The target is the DNA sulfur modification protein DndE from Pseudomonas.

Target sequence: MMIRTLHLSERAKEQLVRLKRLTGFRNWNVLCRWALCTSLSDPSPVSQQKIMTDSNVELSWAVLTGEWGEVYEQLLYERCELEGVEPSPDGMHELLIRHVHRGIGMLGAEIRGQGVSLMLRAAVGEPQ

Starting binder: DKAKEFVKKIVKAFKSSSSANKEILKNLLKDMAFNPSKGSVFEAMSPKQRKRLAEVLNYTEEELEEVFK

Predicted starting complex, target first:
Amino acid sequence: MMIRTLHLSERAKEQLVRLKRLTGFRNWNVLCRWALCTSLSDPSPVSQQKIMTDSNVELSWAVLTGEWGEVYEQLLYERCELEGVEPSPDGMHELLIRHVHRGIGMLGAEIRGQGVSLMLRAAVGEPQ
Amino acid sequence: DKAKEFVKKIVKAFKSSSSANKEILKNLLKDMAFNPSKGSVFEAMSPKQRKRLAEVLNYTEEELEEVFK
Repeated sequence: MMIRTLHLSERAKEQLVRLKRLTGFRNWNVLCRWALCTSLSDPSPVSQQKIMTDSNVELSWAVLTGEWGEVYEQLLYERCELEGVEPSPDGMHELLIRHVHRGIGMLGAEIRGQGVSLMLRAAVGEPQ
Repeated sequence: DKAKEFVKKIVKAFKSSSSANKEILKNLLKDMAFNPSKGSVFEAMSPKQRKRLAEVLNYTEEELEEVFK
């Protein structure tokens, strides 16, 4: 039910600054939502290596999810079960952190491979 | 409730779908990421896309529309 504030690592913050520049999005929340969904669409379990959330970037659950909070919470719940993590508030929060961070890396790699097409979509589809 | 059923259908569809249907599901998640409003996601889909998504998720079109309210 309760998912805590998302904190980012310094590396993730730097990756997002680059992604924001390349995609034209003004908001961290859009990129973090996209990163989360990208990672959750990959069936591979996320690494259990500890992520140091050492940046000054924080997103509240409400800011991160907008009107989709219950859906994102249920997605994390189902993902905990898939990955063998207790679907407690702590377990879901841990997977949120890990999947957002993996997703940021996946978006970076995806844009390097498809950069022109993605930039065109962002330029024509996302209002400023 | 509606959110739980929606997610269960998404998860089931990802497990069993063709690559074309998986792409439809990935596009839905992307649209949700870009549009924090449920109504905006629904309005962004064409009637053809809504029909196709309902088929992929095993919803009627009316049931799908209710998810976005």

All structures here are predicted, and every verdict on binding comes from computing their interfaces rather than from measurement.

## Trial 1: Positions 14 and 37

F14Q/S37D is predicted to strengthen binding greatly over the starting design. In binder helix 1, F14 only grazes target S41, and Q14 grazes L40 and S41. A polar side chain may suit this largely unburied position. In the binder's central loop, S37 brushes target E67 and W68, whereas D37 packs against E67 despite their shared negative charge. These contacts hardly explain so large a gain. Both mutations enter the reference, the best design so far, on which each trial builds.

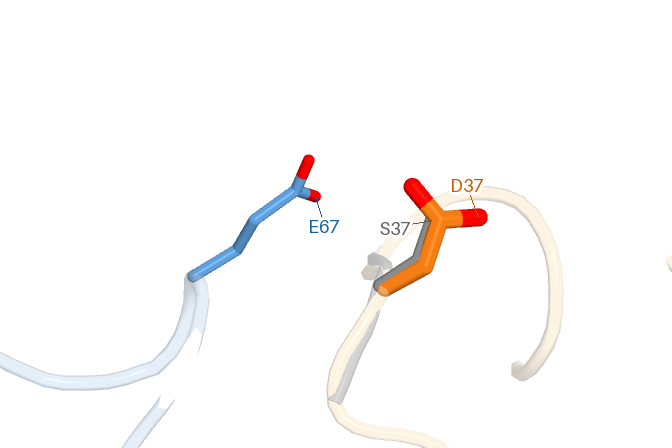
S37D beside target E67, with the old side chain in gray, the new one in orange and target residues in blue. Only one of the repeated predictions is pictured each time, with dashes for its possible hydrogen bonds; the description keeps to bonds found in a majority of the models.

## Trial 2: Positions 4 and 27

K4R/N27Y is a much poorer predicted binder than the reference. In helix 1, arginine keeps both the lysine's charge and its packing against target Q74. In helix 2, N27 has no stable contact, and the bulkier tyrosine only skims target G125. No lost contact accounts for the drop, and the reference stands.

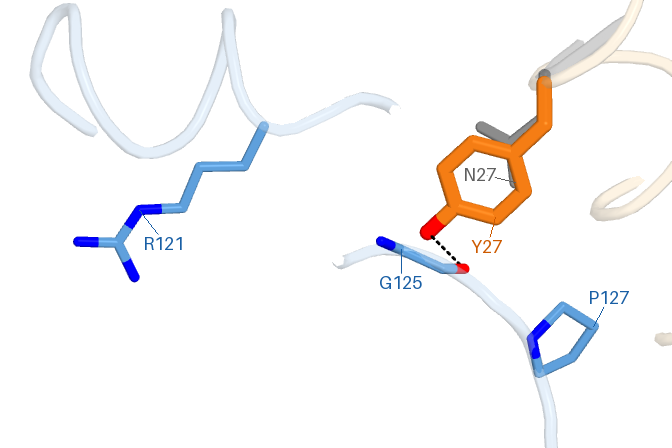
N27Y with target R121, G125 and P127.

## Trial 3: Positions 33 and 38

With A33W/K38W, the modelled interface deteriorates sharply. In the reference, A33 of helix 2 lies against target R33 and W34 and forms a backbone hydrogen bond to R33. Binder K38, in helix 3, rests on target E67 and W68, with a backbone hydrogen bond to E67. The variant cannot be placed reliably on the target, perhaps because one or both sites lack room for tryptophan. It is discarded.

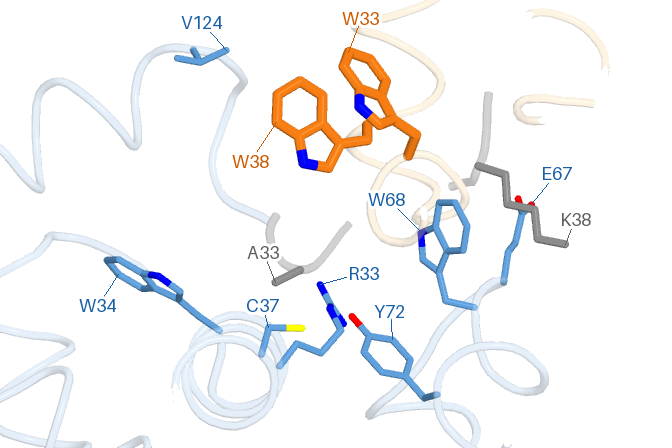
A33W/K38W laid onto the reference pose, with target R33, W34, E67 and W68 among the residues drawn.

## Trial 4: Positions 14 and 31

The calculation strongly disfavors Q14L/D31E. Leucine gives up the glutamine's light touch on target L40 and S41, adding a hydrophobic side chain with no steady partner. Position 31, in helix 2, makes no lasting contact as either acid. Losing the polar group at 14 may matter, but the contact changes are small for such a setback. Neither mutation is kept.

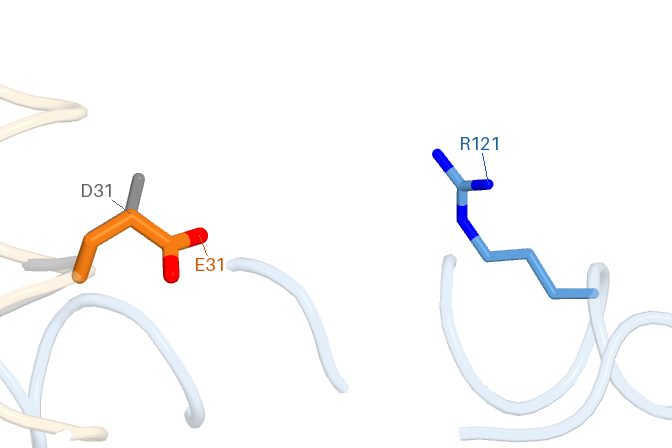
D31E with target R121.

## Trial 5: Positions 3 and 30

A3K/K30W is predicted to weaken binding. In helix 1, A3 packs against target E70 and V71, while lysine retains only V71. In helix 2, W30 keeps the lysine's contact with target W34, reaches A122 and A123, and hydrogen-bonds to T38. Binder Q14, L29 and M32 also gain contacts. A longer set of contacts need not mean a better modelled interface, and the reference is unchanged.

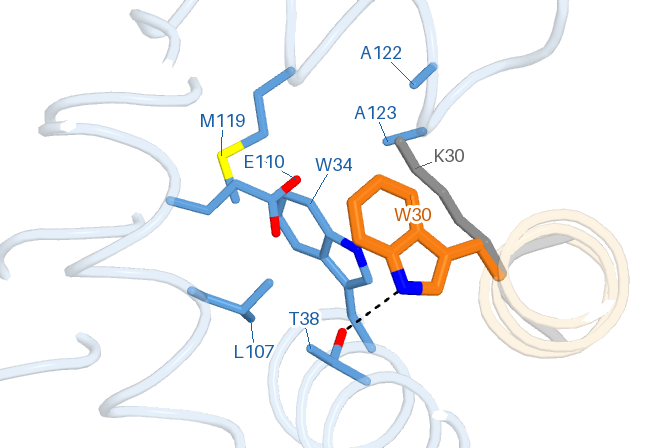
K30W with target residues including W34, T38, A122 and A123.

## Trial 6: Positions 7 and 36

V7A/P36E leaves predicted binding about the same. Shortening V7 in helix 1 preserves contact with target Q74 and L75 but loses V71 and E78, while binder I10 now meets L75. In the loop, E36 replaces proline's packing against target R33 and Q128 with a salt bridge to R33. Its backbone still hydrogen-bonds to that of target E67. Gains and losses may cancel, and the pair is not adopted.

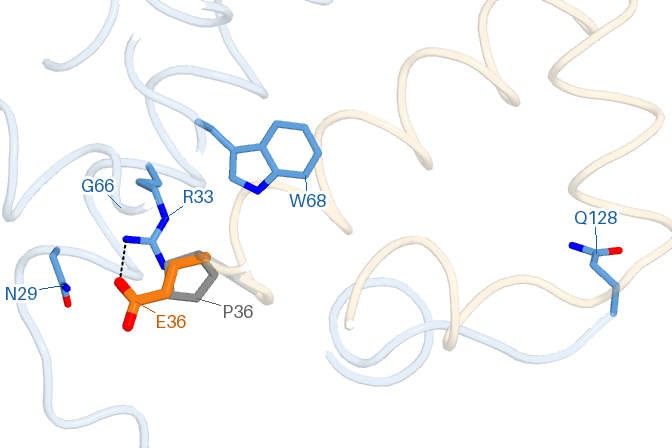
P36E with target N29, R33, G66, W68 and Q128.

## Trial 7: Positions 15 and 37

K15E/D37Q is a poorer predicted binder. Position 15, in helix 1, has no steady target contact before or after its charge is reversed. Q37 still packs against target E67 and removes the pairing of like charges, which would ordinarily help. The contacts leave the decline unexplained, and the reference stays.

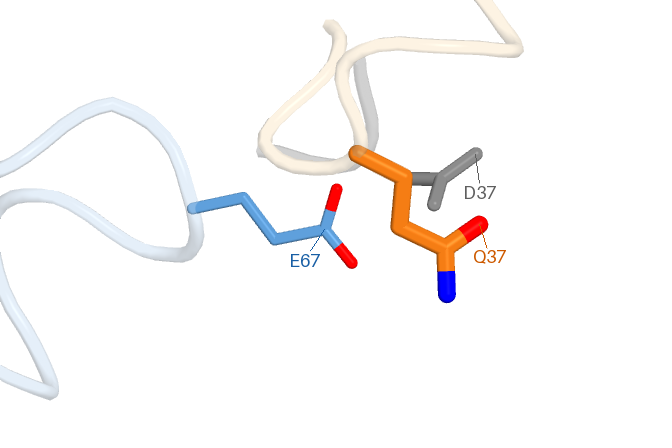
D37Q beside target E67.

## Trial 8: Positions 32 and 38

M32K/K38N is predicted to weaken binding severely. Binder M32, in helix 2, and K38 both lie against target W68 in the reference, and the variant has no dependable pose. One mutation puts a charge in place of a hydrophobic contact, and the other shortens the carbon chain available to cover the ring. Either could disrupt packing around W68, and both are dropped.

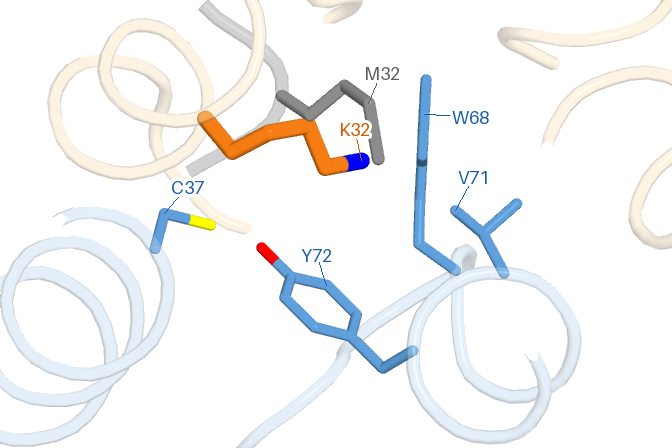
M32K with target C37, W68, V71 and Y72.

## Trial 9: Positions 36 and 38

P36G/K38E is heavily disfavored by the calculation, which finds no convincing placement for it. Glycine removes the proline's packing on target R33 and Q128 and may loosen the loop that bonds to the E67 backbone. Glutamate at 38 would put a negative charge where lysine meets target E67. Their effects cannot be separated, and the reference is retained.

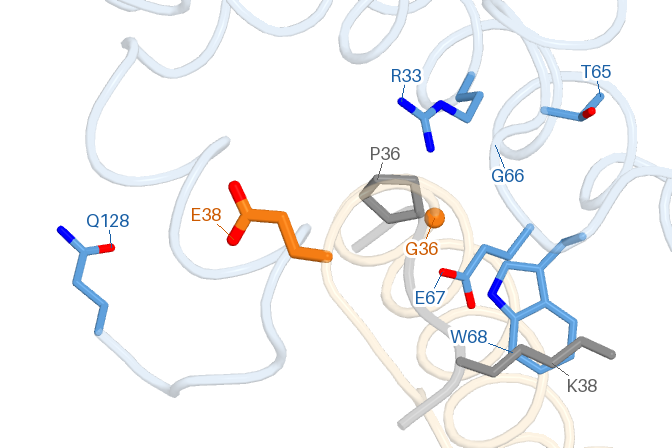
P36G/K38E with target residues including R33, E67, W68 and Q128.

## Trial 10: Positions 33 and 38

A33V/K38G is a far poorer predicted binder, and its pose is again uncertain. Branched valine may crowd target R33 and W34 where alanine fits, while glycine leaves no side chain to lie against target E67 and W68. The variant is rejected. Every replacement of binder K38 so far accompanies a large predicted loss, though always with a second mutation.

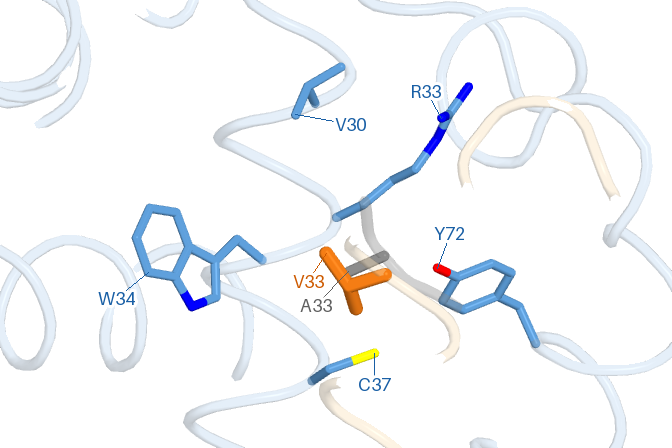
A33V with target V30, R33, W34, C37 and Y72.

## Trial 11: Positions 3 and 37

The modelled interface improves with A3D/D37Q. D3 keeps the alanine's packing against target E70 and V71, although it brings like charges together at E70. Q37 packs against target E67 without that drawback. Elsewhere, binder N27 meets target A123, M45 meets V124, and Q49 hydrogen-bonds to the V124 backbone.

Since D37Q also appears in the poorer variant of trial 7, its partner mutation seems to matter. Aspartate often stabilizes the start of a helix, which is one possible contribution of D3. This variant becomes the reference.

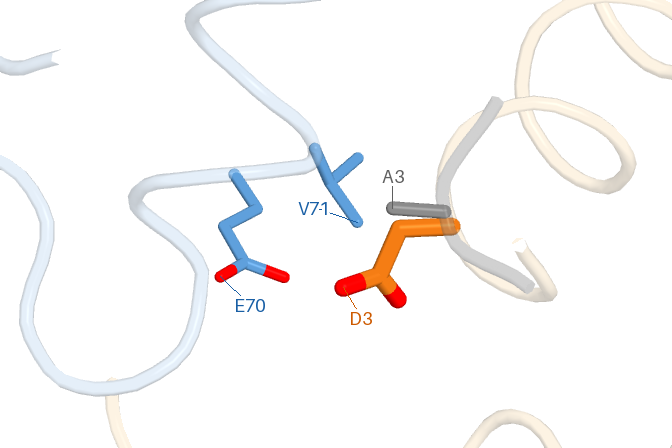
A3D beside target E70 and V71.

## Trial 12: Positions 7 and 30

V7A/K30L makes little difference to predicted binding. A7 keeps target Q74 and L75 but loses V71, while binder F6, K8 and I10 gain contacts with W68, Q74 and L75, respectively. L30 packs against target A123, giving up the lysine's contact with W34 and its hydrogen bonds to the M119 and R121 backbones. Binder N27, D31 and A33 also lose contacts. The interface seems to absorb these changes, but neither mutation is carried forward.

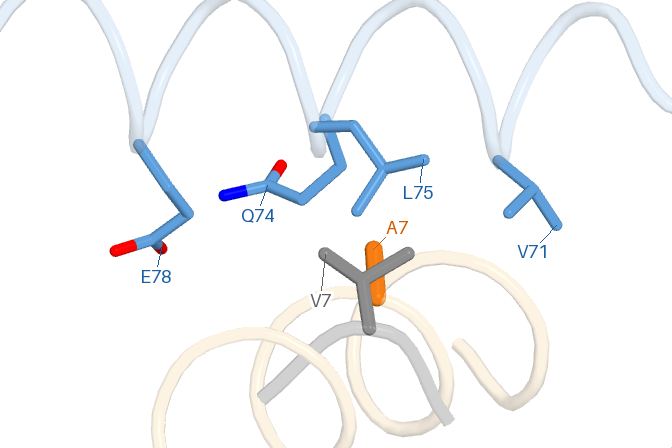
V7A with target V71, Q74, L75 and E78.

## Trial 13: Positions 7 and 37

The calculation rates V7A/Q37D about level with the reference, which remains in place. Here A7 retains the valine's contacts with target V71, Q74 and L75, and binder F6, K8 and I10 again gain contacts. D37 only brushes target E67 and W68, where glutamine packs against E67. Restoring aspartate at little apparent cost suggests that A3D matters more in trial 11, though V7A clouds the comparison.

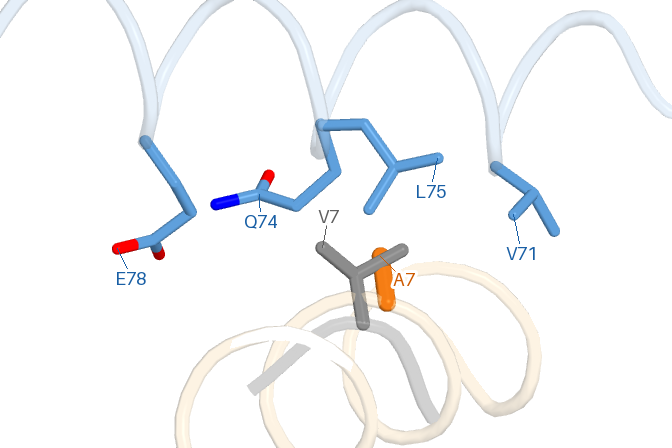
V7A shown against target V71, Q74, L75 and E78.

## Trial 14: Positions 3 and 31

D3E/D31E is disfavored by the calculation and set aside. E3 keeps the same neighbors, target E70 and V71, and the same charge conflict. Binder D31 packs against target V124 in this reference, but E31 does not. Binder N27 also loses target A123, M45 loses V124, and K30 loses its bond to the M119 backbone. A looser hold on this target loop may explain the result, although D31E also accompanies a decline in trial 4, with no such contact to lose.

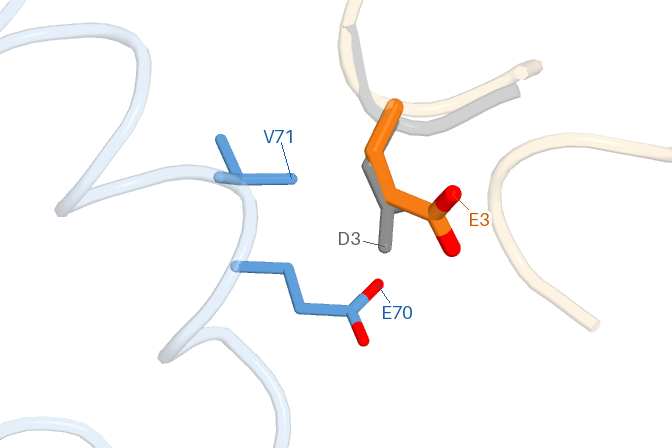
D3E beside target E70 and V71.

## Trial 15: Positions 35 and 41

With N35D/V41L, the modelled interface deteriorates drastically, and no reliable pose emerges. Both binder positions engage target W68 in the reference: N35 in the loop through a backbone hydrogen bond, and V41 in helix 3 through packing. Aspartate adds a charge near the ring, and the larger leucine may not fit against it. Neither is kept.

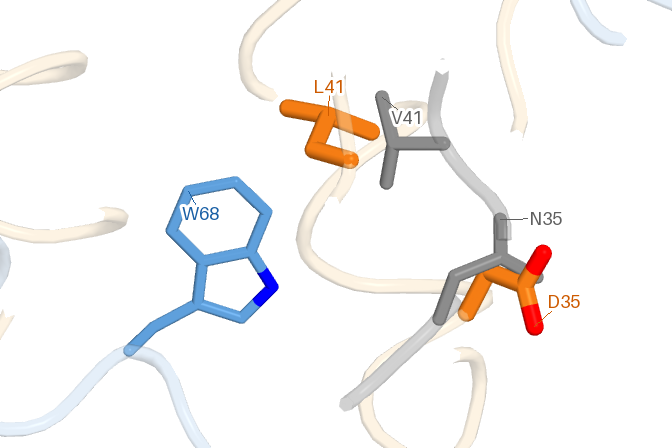
N35D/V41L laid onto the reference pose, with target W68.

## Trial 16: Positions 4 and 21

K4R/N21E is neither a better nor a poorer predicted binder to any clear degree, so the reference holds. R4 packs against target Q74 as lysine does, and position 21 in helix 2 has no stable contact either way. Binder A44 gains target V124, while N27, M45 and Q49 lose contacts with that loop. The apparent tolerance of K4R points toward N27Y as the trouble in trial 2, although the references differ.

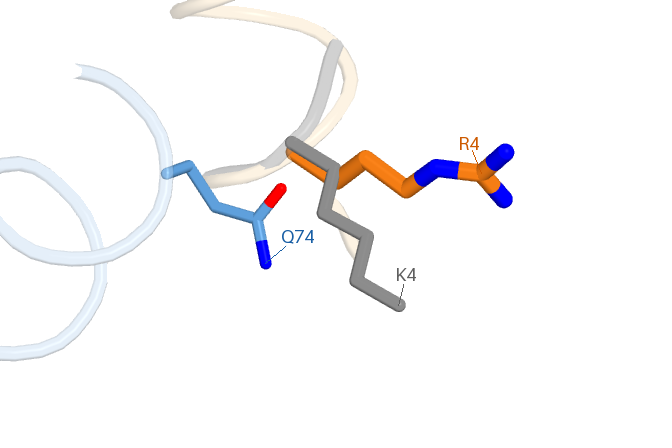
K4R beside target Q74.

## Trial 17: Positions 7 and 41

V7M/V41I is predicted to weaken binding greatly, leaving the pose in doubt. In the reference, binder V7 sits against target V71, Q74 and L75, and V41 against W68. Both mutations add bulk while staying hydrophobic, so crowding is a plausible cause. Position 7 tolerates shrinking, and both enlargements of position 41 accompany large losses, but neither mutation is tested alone. The variant is dropped.

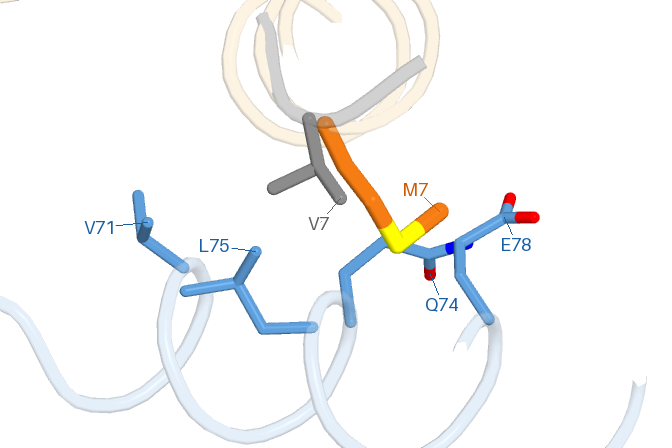
V7M laid onto the reference pose, with target V71, Q74, L75 and E78.

## Trial 18: Positions 8 and 14

The calculation strongly disfavors K8M/Q14M, and the reference is kept. In helix 1, K8 grazes target E78, whereas methionine has no steady contact and no positive charge. M14 brushes target L75 instead of L40 and S41, and binder Q49 loses its hydrogen bond to the V124 backbone. Designs with phenylalanine, leucine or methionine at 14 all trail their glutamine counterparts, suggesting a polar preference, though other mutations always come along.

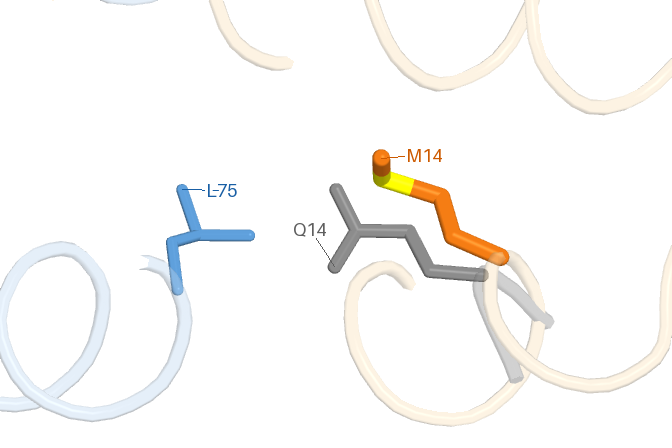
Q14M with target L75, the reference binder laid onto the new pose.

## What the target wants

The best design overall comes from trial 11. It carries A3D/F14Q/S37Q relative to the start and is a much better predicted binder, with a confidently modelled interface.

Final binder: DKDKEFVKKIVKAQKSSSSANKEILKNLLKDMAFNPQKGSVFEAMSPKQRKRLAEVLNYTEEELEEVFK

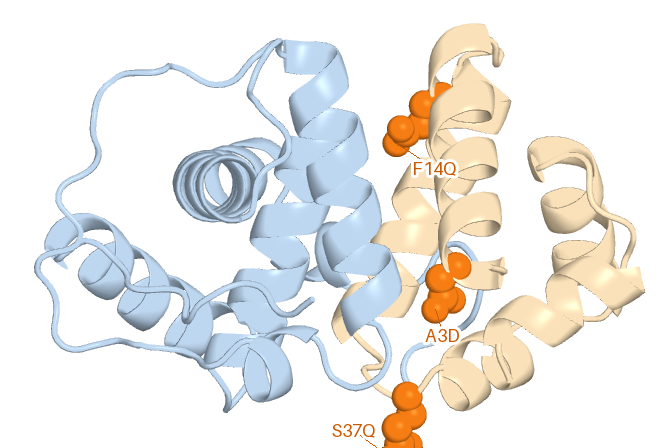
The final complex, with the target in pale blue, the binder in pale orange and side chains that differ from the start as orange spheres.

The predictions favor preserving the packing around target W68, supplied by hydrophobic binder M32, V41 and F68 and the long side chain of K38. Backbone hydrogen bonds from binder A33, N35, P36 and K38 secure this region to target R33, E67 and W68. A small residue appears to suit binder position 33, while aromatic F34, never varied, packs against target F25, W34 and L120.

Along binder helix 1, the calculations favor aspartate at 3, valine or alanine at 7 against target V71, Q74 and L75, and polar glutamine at 14. Lysine or arginine appears acceptable at binder position 4, lysine or leucine at 30, and glutamine or aspartate at 37. Binder N27, D31, M45 and Q49 add contacts with target A123 and V124, though some can be lost at little predicted cost.

The predictions argue against added bulk at binder positions 7, 27, 33 and 41, new charges around target W68, replacement of binder K38, glutamate at 31 and hydrophobic residues at 14. Because every trial pairs two mutations, each of these preferences remains an inference.